The target was a lectin, or possibly one domain of it, from cyanobacteria (Cyanophyceae). Its binding site lay mostly on β-strands and adjoining loops, where hydrophobic side chains and accessible backbone groups sat beside charged residues.

Target sequence: MRDIITGLDGEHYLRSDLDNQWDKTINVGTANRGENFVINGYLGGTNRRGAWDSADRLQFSTEGNIHLELNTDAQVITELVRFDQGIATVVASVEYGDRLSLDLTAGNYGLSFFVEDDLIDYHVRANFL

Starting design, a 63-residue minibinder: NPKLIFIKFLSQIVGQYVEALQKAIAEYKEGDGEKFKEIKLLLVNIKFNSREIINLADEVLAQ

The binder's first helix rested against target Val81, Phe83, Ala88 and Val90, while its second ran past target Ile77, Phe114 and Arg57. All structures and binding effects described here were computed, and none was measured.

## Round 1: N49E + A62E

N49E + A62E was predicted to improve binding. In the second helix, binder Asn49 had hydrogen-bonded to target Arg57 and Glu79. Glu49 formed a salt bridge with Arg57 and touched target Phe114, although it lay near the like charge of Glu79. Binder Glu62 paired with target Arg49, where alanine had made no lasting contact. Either ion pair could have helped, and both mutations entered the working design.

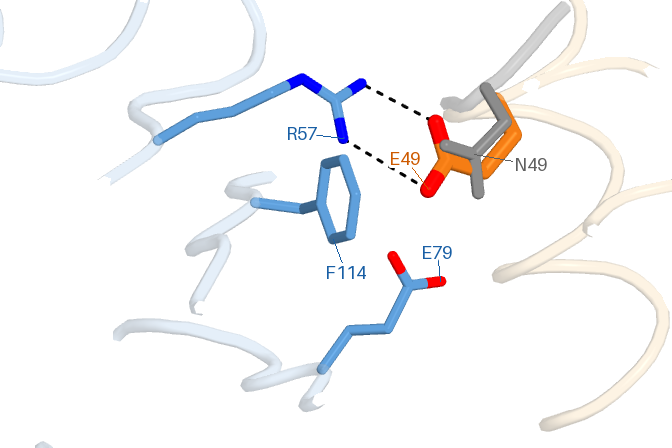
N49E beside target Arg57, Glu79 and Phe114, with the old side chain in gray, the new in orange and target residues in blue. Each close-up shows one of several predicted models, with close polar atoms joined by dashes; some don't hold up in repeat predictions, and the text doesn't count them.

## Round 2: N45R + E49T

With N45R + E49T, the modelled interface deteriorated. Binder Arg45 kept asparagine's hydrogen bond to target Ser93 and added salt bridges to Glu79 and Glu95. Binder Thr49, however, offered target Arg57 only a hydrogen bond, and binder Lys47 lost its pairing with target Glu116. The new salt bridges apparently did not cover the cost, and the variant was dropped.

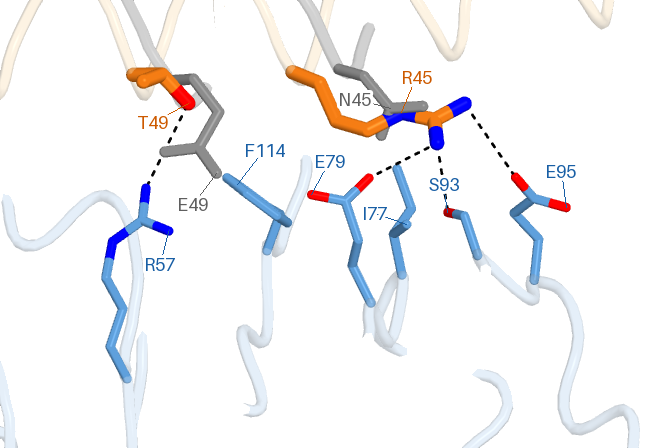
N45R + E49T among target Arg57, Glu79, Ser93 and Glu95.

## Round 3: F6N + R51K

F6N + R51K was predicted to impair binding and was not kept. Binder Phe6 had lain against target Trp22 and Asp23; asparagine hydrogen-bonded there instead. Binder Lys51 touched target Trp52 as arginine had, but neighbouring binder Glu52 lost target Ser54, Ala55 and Arg57. Polar bonds may have been a poor exchange for aromatic contact.

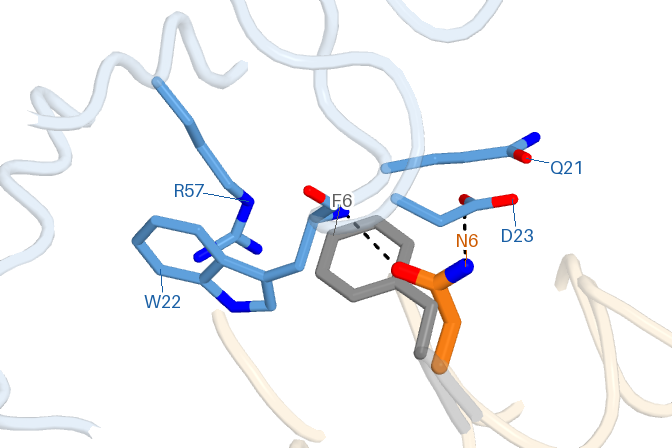
F6N near target Gln21, Trp22 and Asp23.

## Round 4: Q12K + E59D

The modelled interface deteriorated sharply under Q12K + E59D, which was discarded. Binder Gln12 had hydrogen-bonded to the backbone of target Gly86 and Ala88, and binder Glu59 had touched target Arg49. Lysine cannot both donate and accept hydrogen bonds as an amide does, which may have mattered, but the variant could not be placed reliably enough to tell.

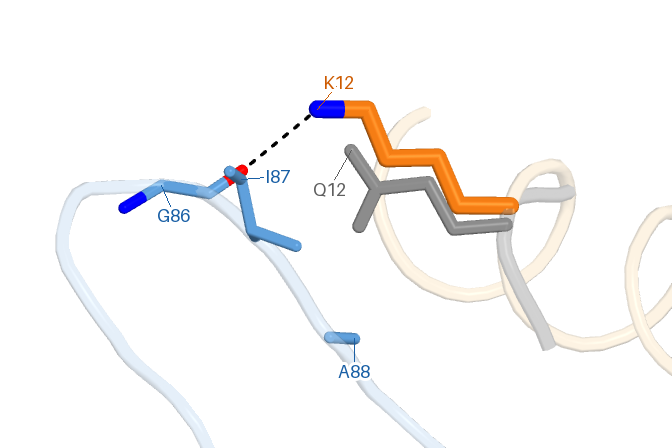
Q12K alongside target Gly86, Ile87 and Ala88.

## Round 5: Q16S + E49A

Q16S + E49A was predicted to impair binding severely and was set aside. Binder Gln16 had reached the backbone of target Ala88 and Val90, while binder Glu49 had paired with target Arg57. Shortening both plausibly loosened both helices, although the variant's position was too uncertain to reveal new contacts.

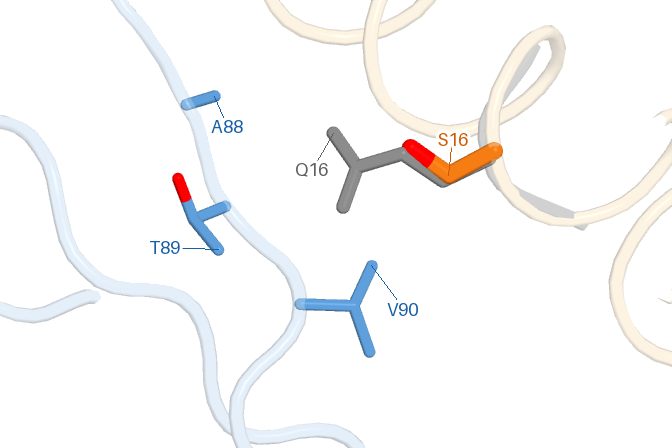
Q16S near target Ala88, Thr89 and Val90, with the variant laid onto the earlier design's pose.

## Round 6: F9H

F9H alone was predicted to impair binding. In the first helix, Phe9 had covered target Phe83, Gly86 and Ala88, whereas histidine no longer reached Gly86. A smaller, more polar ring probably suited this nonpolar patch less well, and phenylalanine stayed.

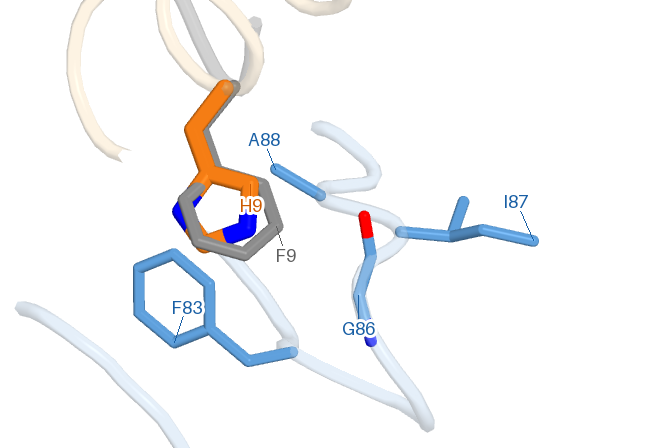
F9H against target Phe83, Gly86 and Ala88.

## Round 7: N45L

The modelled interface improved with N45L. Leucine gave up the hydrogen bond to target Ser93 but stayed against that residue and reached target Ile77, which binder Leu41 now also touched. Covering this hydrophobic side chain seemed worth more than an easily solvated polar bond. Leu45 joined the working design.

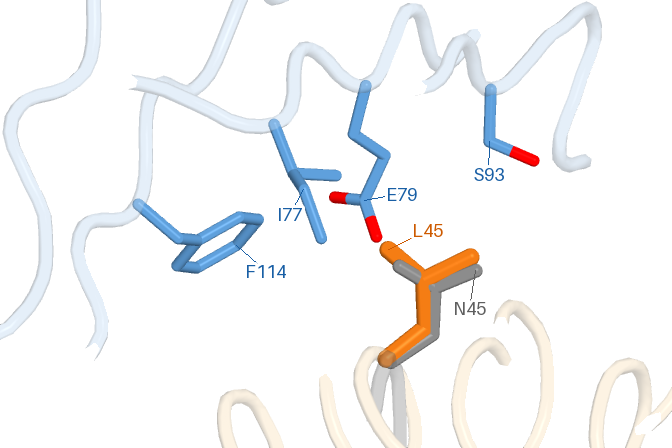
N45L near target Ile77 and Ser93.

## Round 8: E52K + E62Q

For E52K + E62Q, the prediction was a large impairment of binding. Binder Glu52 had hydrogen-bonded to target Ser54, touched Ala55 and paired with Arg57; lysine only grazed Asp23 and Arg57. Neutral binder Gln62 lost the salt bridge to target Arg49. Removing negative charge opposite both arginines was the likely cause, and the glutamates were retained.

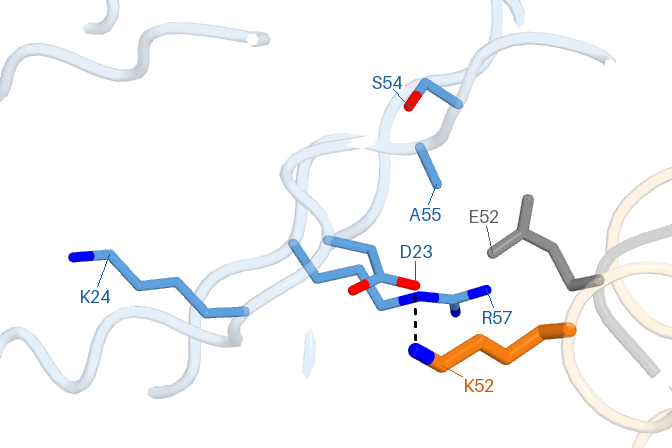
E52K near target Asp23, Ser54, Ala55 and Arg57.

## Round 9: V44K + F48L

V44K + F48L was predicted to improve binding. Binder Lys44 preserved valine's contact with target Ile77 and added salt bridges to Glu95 and Glu116, a good use of a long hydrocarbon chain with a charged tip. Binder Leu48 still met target Phe114 and Glu116 but lost Val115, and binder Glu52 lost its pairing with target Arg57. Lysine offered the more visible explanation, though it was not tested alone. Both mutations were carried forward.

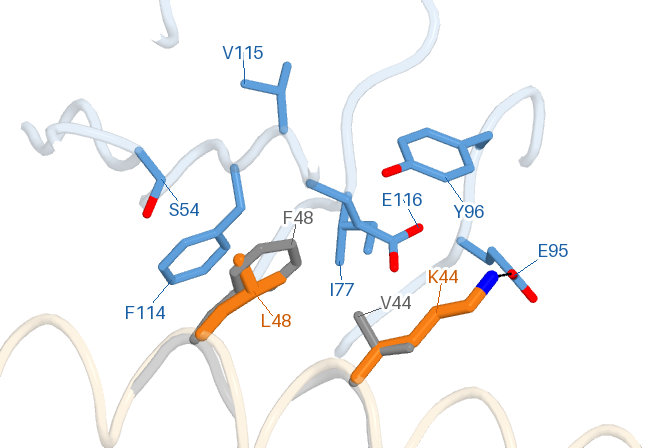
V44K + F48L among target Ile77, Glu95, Phe114 and Glu116.

## Round 10: L41I + L45I

L41I + L45I made the modelled interface deteriorate markedly. Binder residue 41 lost target Val94 while keeping Glu95, and residue 45 lost target Ser93 while keeping Ile77. Isoleucine is as hydrophobic as leucine but branches nearer the backbone, so shape or helix preference probably mattered. The leucines remained.

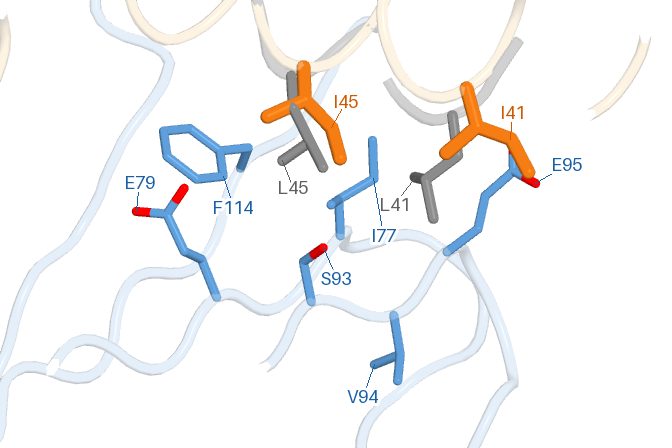
L41I + L45I facing target Ile77, Ser93, Val94 and Glu95.

## Round 11: L41Y + E49D

Binding was predicted to be greatly impaired by L41Y + E49D, which was not adopted. Binder Tyr41 hydrogen-bonded to target Ser93 and the Val94 backbone, but binder Leu45 lost target Ile77. The shorter binder Asp49 lost target Arg57 and Phe114 yet remained near Glu79, apparently keeping the repulsion without the compensating attraction.

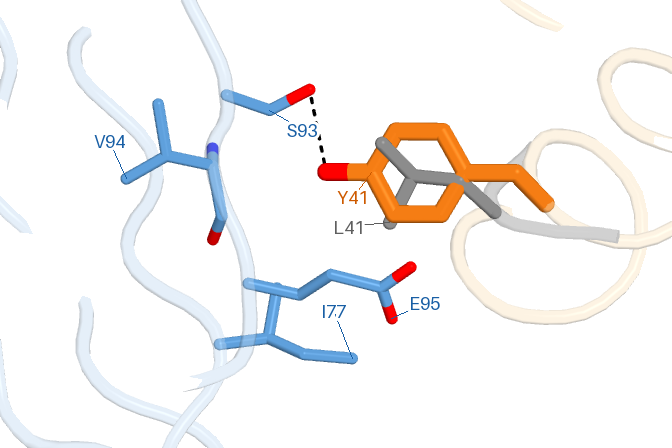
L41Y beside target Ser93, Val94 and Glu95.

## Round 12: E49M

The modelled interface deteriorated with E49M. Methionine kept the contact with target Phe114 and removed the like charge near Glu79, but could not pair with Arg57. Binder Glu52 took up that arginine while leaving target Ser54 and Ala55. This single mutation suggested that Glu49's charge was a net benefit, and it stayed.

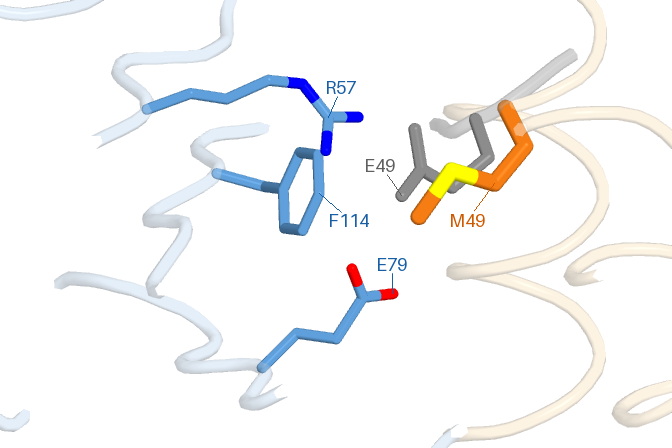
E49M among target Arg57, Glu79 and Phe114.

## Round 13: Y17H + L48I

Y17H + L48I left predicted binding essentially unchanged. Binder His17 preserved tyrosine's hydrogen bond to target Glu79 and contact with Val90, but not with Ser93. Binder Ile48 kept target Phe114 and lost Glu116. The retained contacts may have been the important ones. The working design stood as it was.

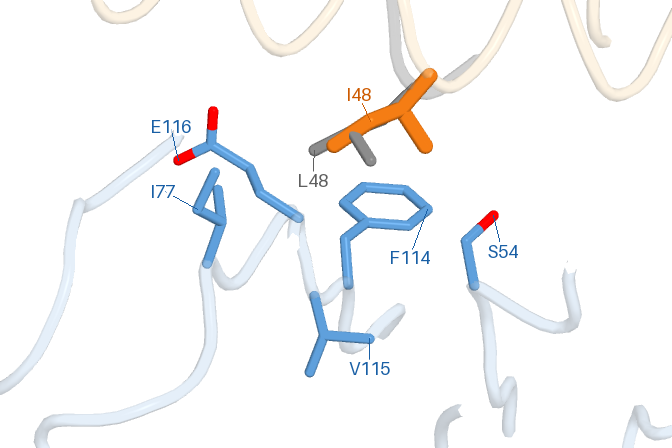
L48I near target Phe114 and Glu116.

## Round 14: Q16M + L48F

Q16M + L48F was predicted to impair binding and was passed over. Binder Met16 still lay against target Thr89 and Val90 but could not make glutamine's backbone hydrogen bonds, and binder Gln12 lost its bond to target Gly86. Restored binder Phe48 added target Ile77 and Val115. Broader contact evidently did not ensure a better fit, though neither mutation could be singled out.

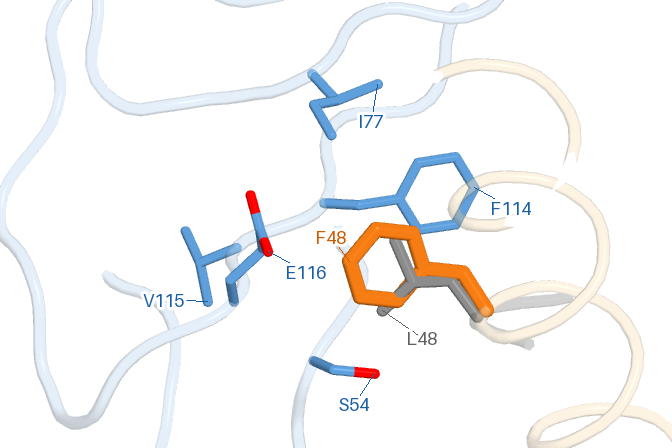
L48F among target Ile77, Phe114, Val115 and Glu116.

## Round 15: L41V + K44Y

Under L41V + K44Y, the modelled interface deteriorated steeply. Binder Val41 no longer reached target Val94. Binder Tyr44 still touched target Ile77 and Glu116, but the salt bridges to Glu95 and Glu116 were gone. This acidic corner seemed to need charge as well as bulk, and neither mutation was kept.

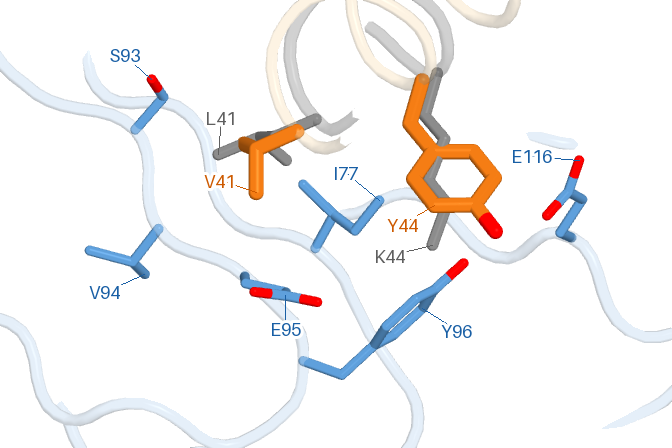
L41V + K44Y near target Ile77, Val94, Glu95 and Glu116.

## Round 16: Q16H + Y17N

The modelled interface held about level with Q16H + Y17N. Binder His16 stayed against target Thr89 and Val90 without the backbone hydrogen bonds, and binder Asn17 kept only the bond to target Glu79. Target Arg57 switched partners from binder Glu49 to Glu52. The contacts did not explain why these losses cost so little. The working design was unchanged.

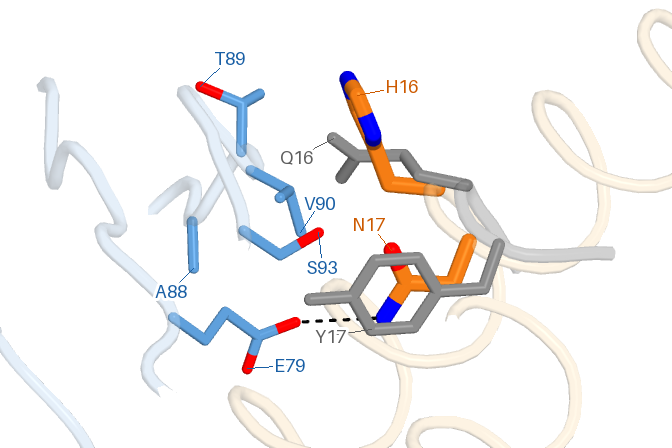
Q16H + Y17N alongside target Glu79, Thr89 and Val90.

## Round 17: L41R + E49Q

L41R + E49Q was predicted to impair binding substantially and was rejected. Binder Arg41 hydrogen-bonded to target Ser93 but abandoned Val94 and Glu95. Binder Gln49 kept target Phe114 and hydrogen-bonded to Arg57 and Glu79. Again, neutral hydrogen bonds appeared not to replace hydrophobic contact and an ion pair.

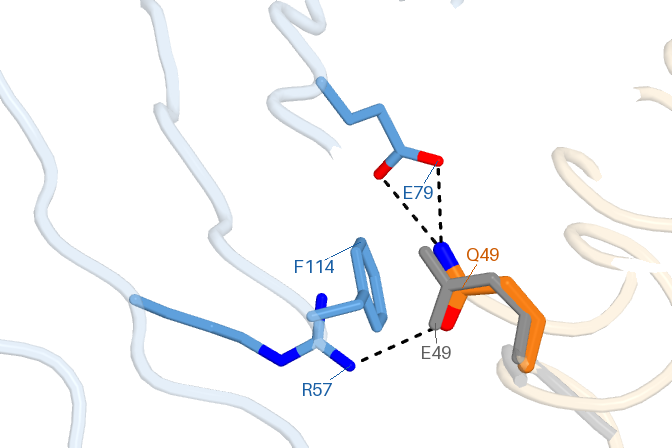
E49Q among target Arg57, Glu79 and Phe114.

## Round 18: L10Y + E49D

With L10Y + E49D, the modelled interface deteriorated. Binder Leu10 had only brushed target Arg57; tyrosine hydrogen-bonded to it and met Trp22, while binder Phe6 lost that arginine. Binder Asp49 again lost target Arg57 and Phe114 but stayed near Glu79, which probably outweighed any gain from tyrosine. The variant was dropped.

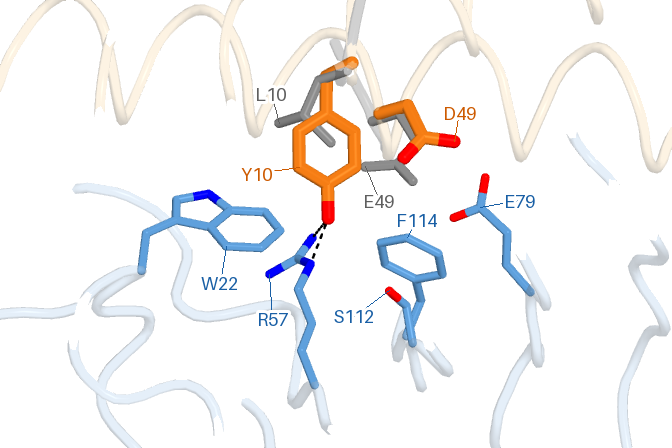
L10Y + E49D near target Trp22, Arg57, Glu79 and Phe114.

## The final design

The best design came from round 9 and carried V44K + N45L + F48L + N49E + A62E. Its interface was modelled with confidence, and it was predicted to bind far better than the starting design.

Final sequence: NPKLIFIKFLSQIVGQYVEALQKAIAEYKEGDGEKFKEIKLLLKLIKLESREIINLADEVLEQ

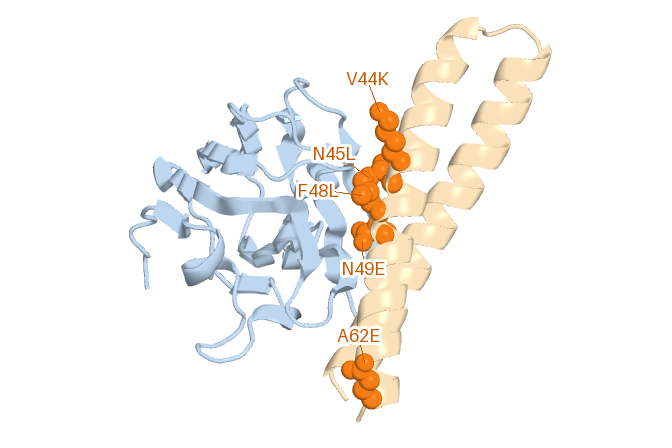
The whole final complex, with the target pale blue, the binder pale orange and side chains differing from the start as orange spheres.

On the first helix, the predictions favored phenylalanine at binder position 9 over target Phe83 and Ala88, with Ile13 and Gln12 retained alongside. Position 17 appeared to accept several hydrogen-bond donors to target Glu79, and Gln16 was replaceable in one combination.

On the second helix, they favored leucine at 41 and 45, against target Val94 and Ile77, and an aliphatic side chain at 48 against target Phe114. Charges were best matched to the target's: lysine at 44 for Glu95 and Glu116, glutamate at 49 for Arg57, glutamate at 52 near Ser54 and Arg57, and glutamate at 62 for Arg49.

The predictions argued against a polar ring at 9, β-branching at 41 and 45, shortening or neutralizing Glu49, and positive charge at 52. Most of these preferences rested on paired mutations, and the firmest were those tested singly: Phe9, Leu45 and Glu49.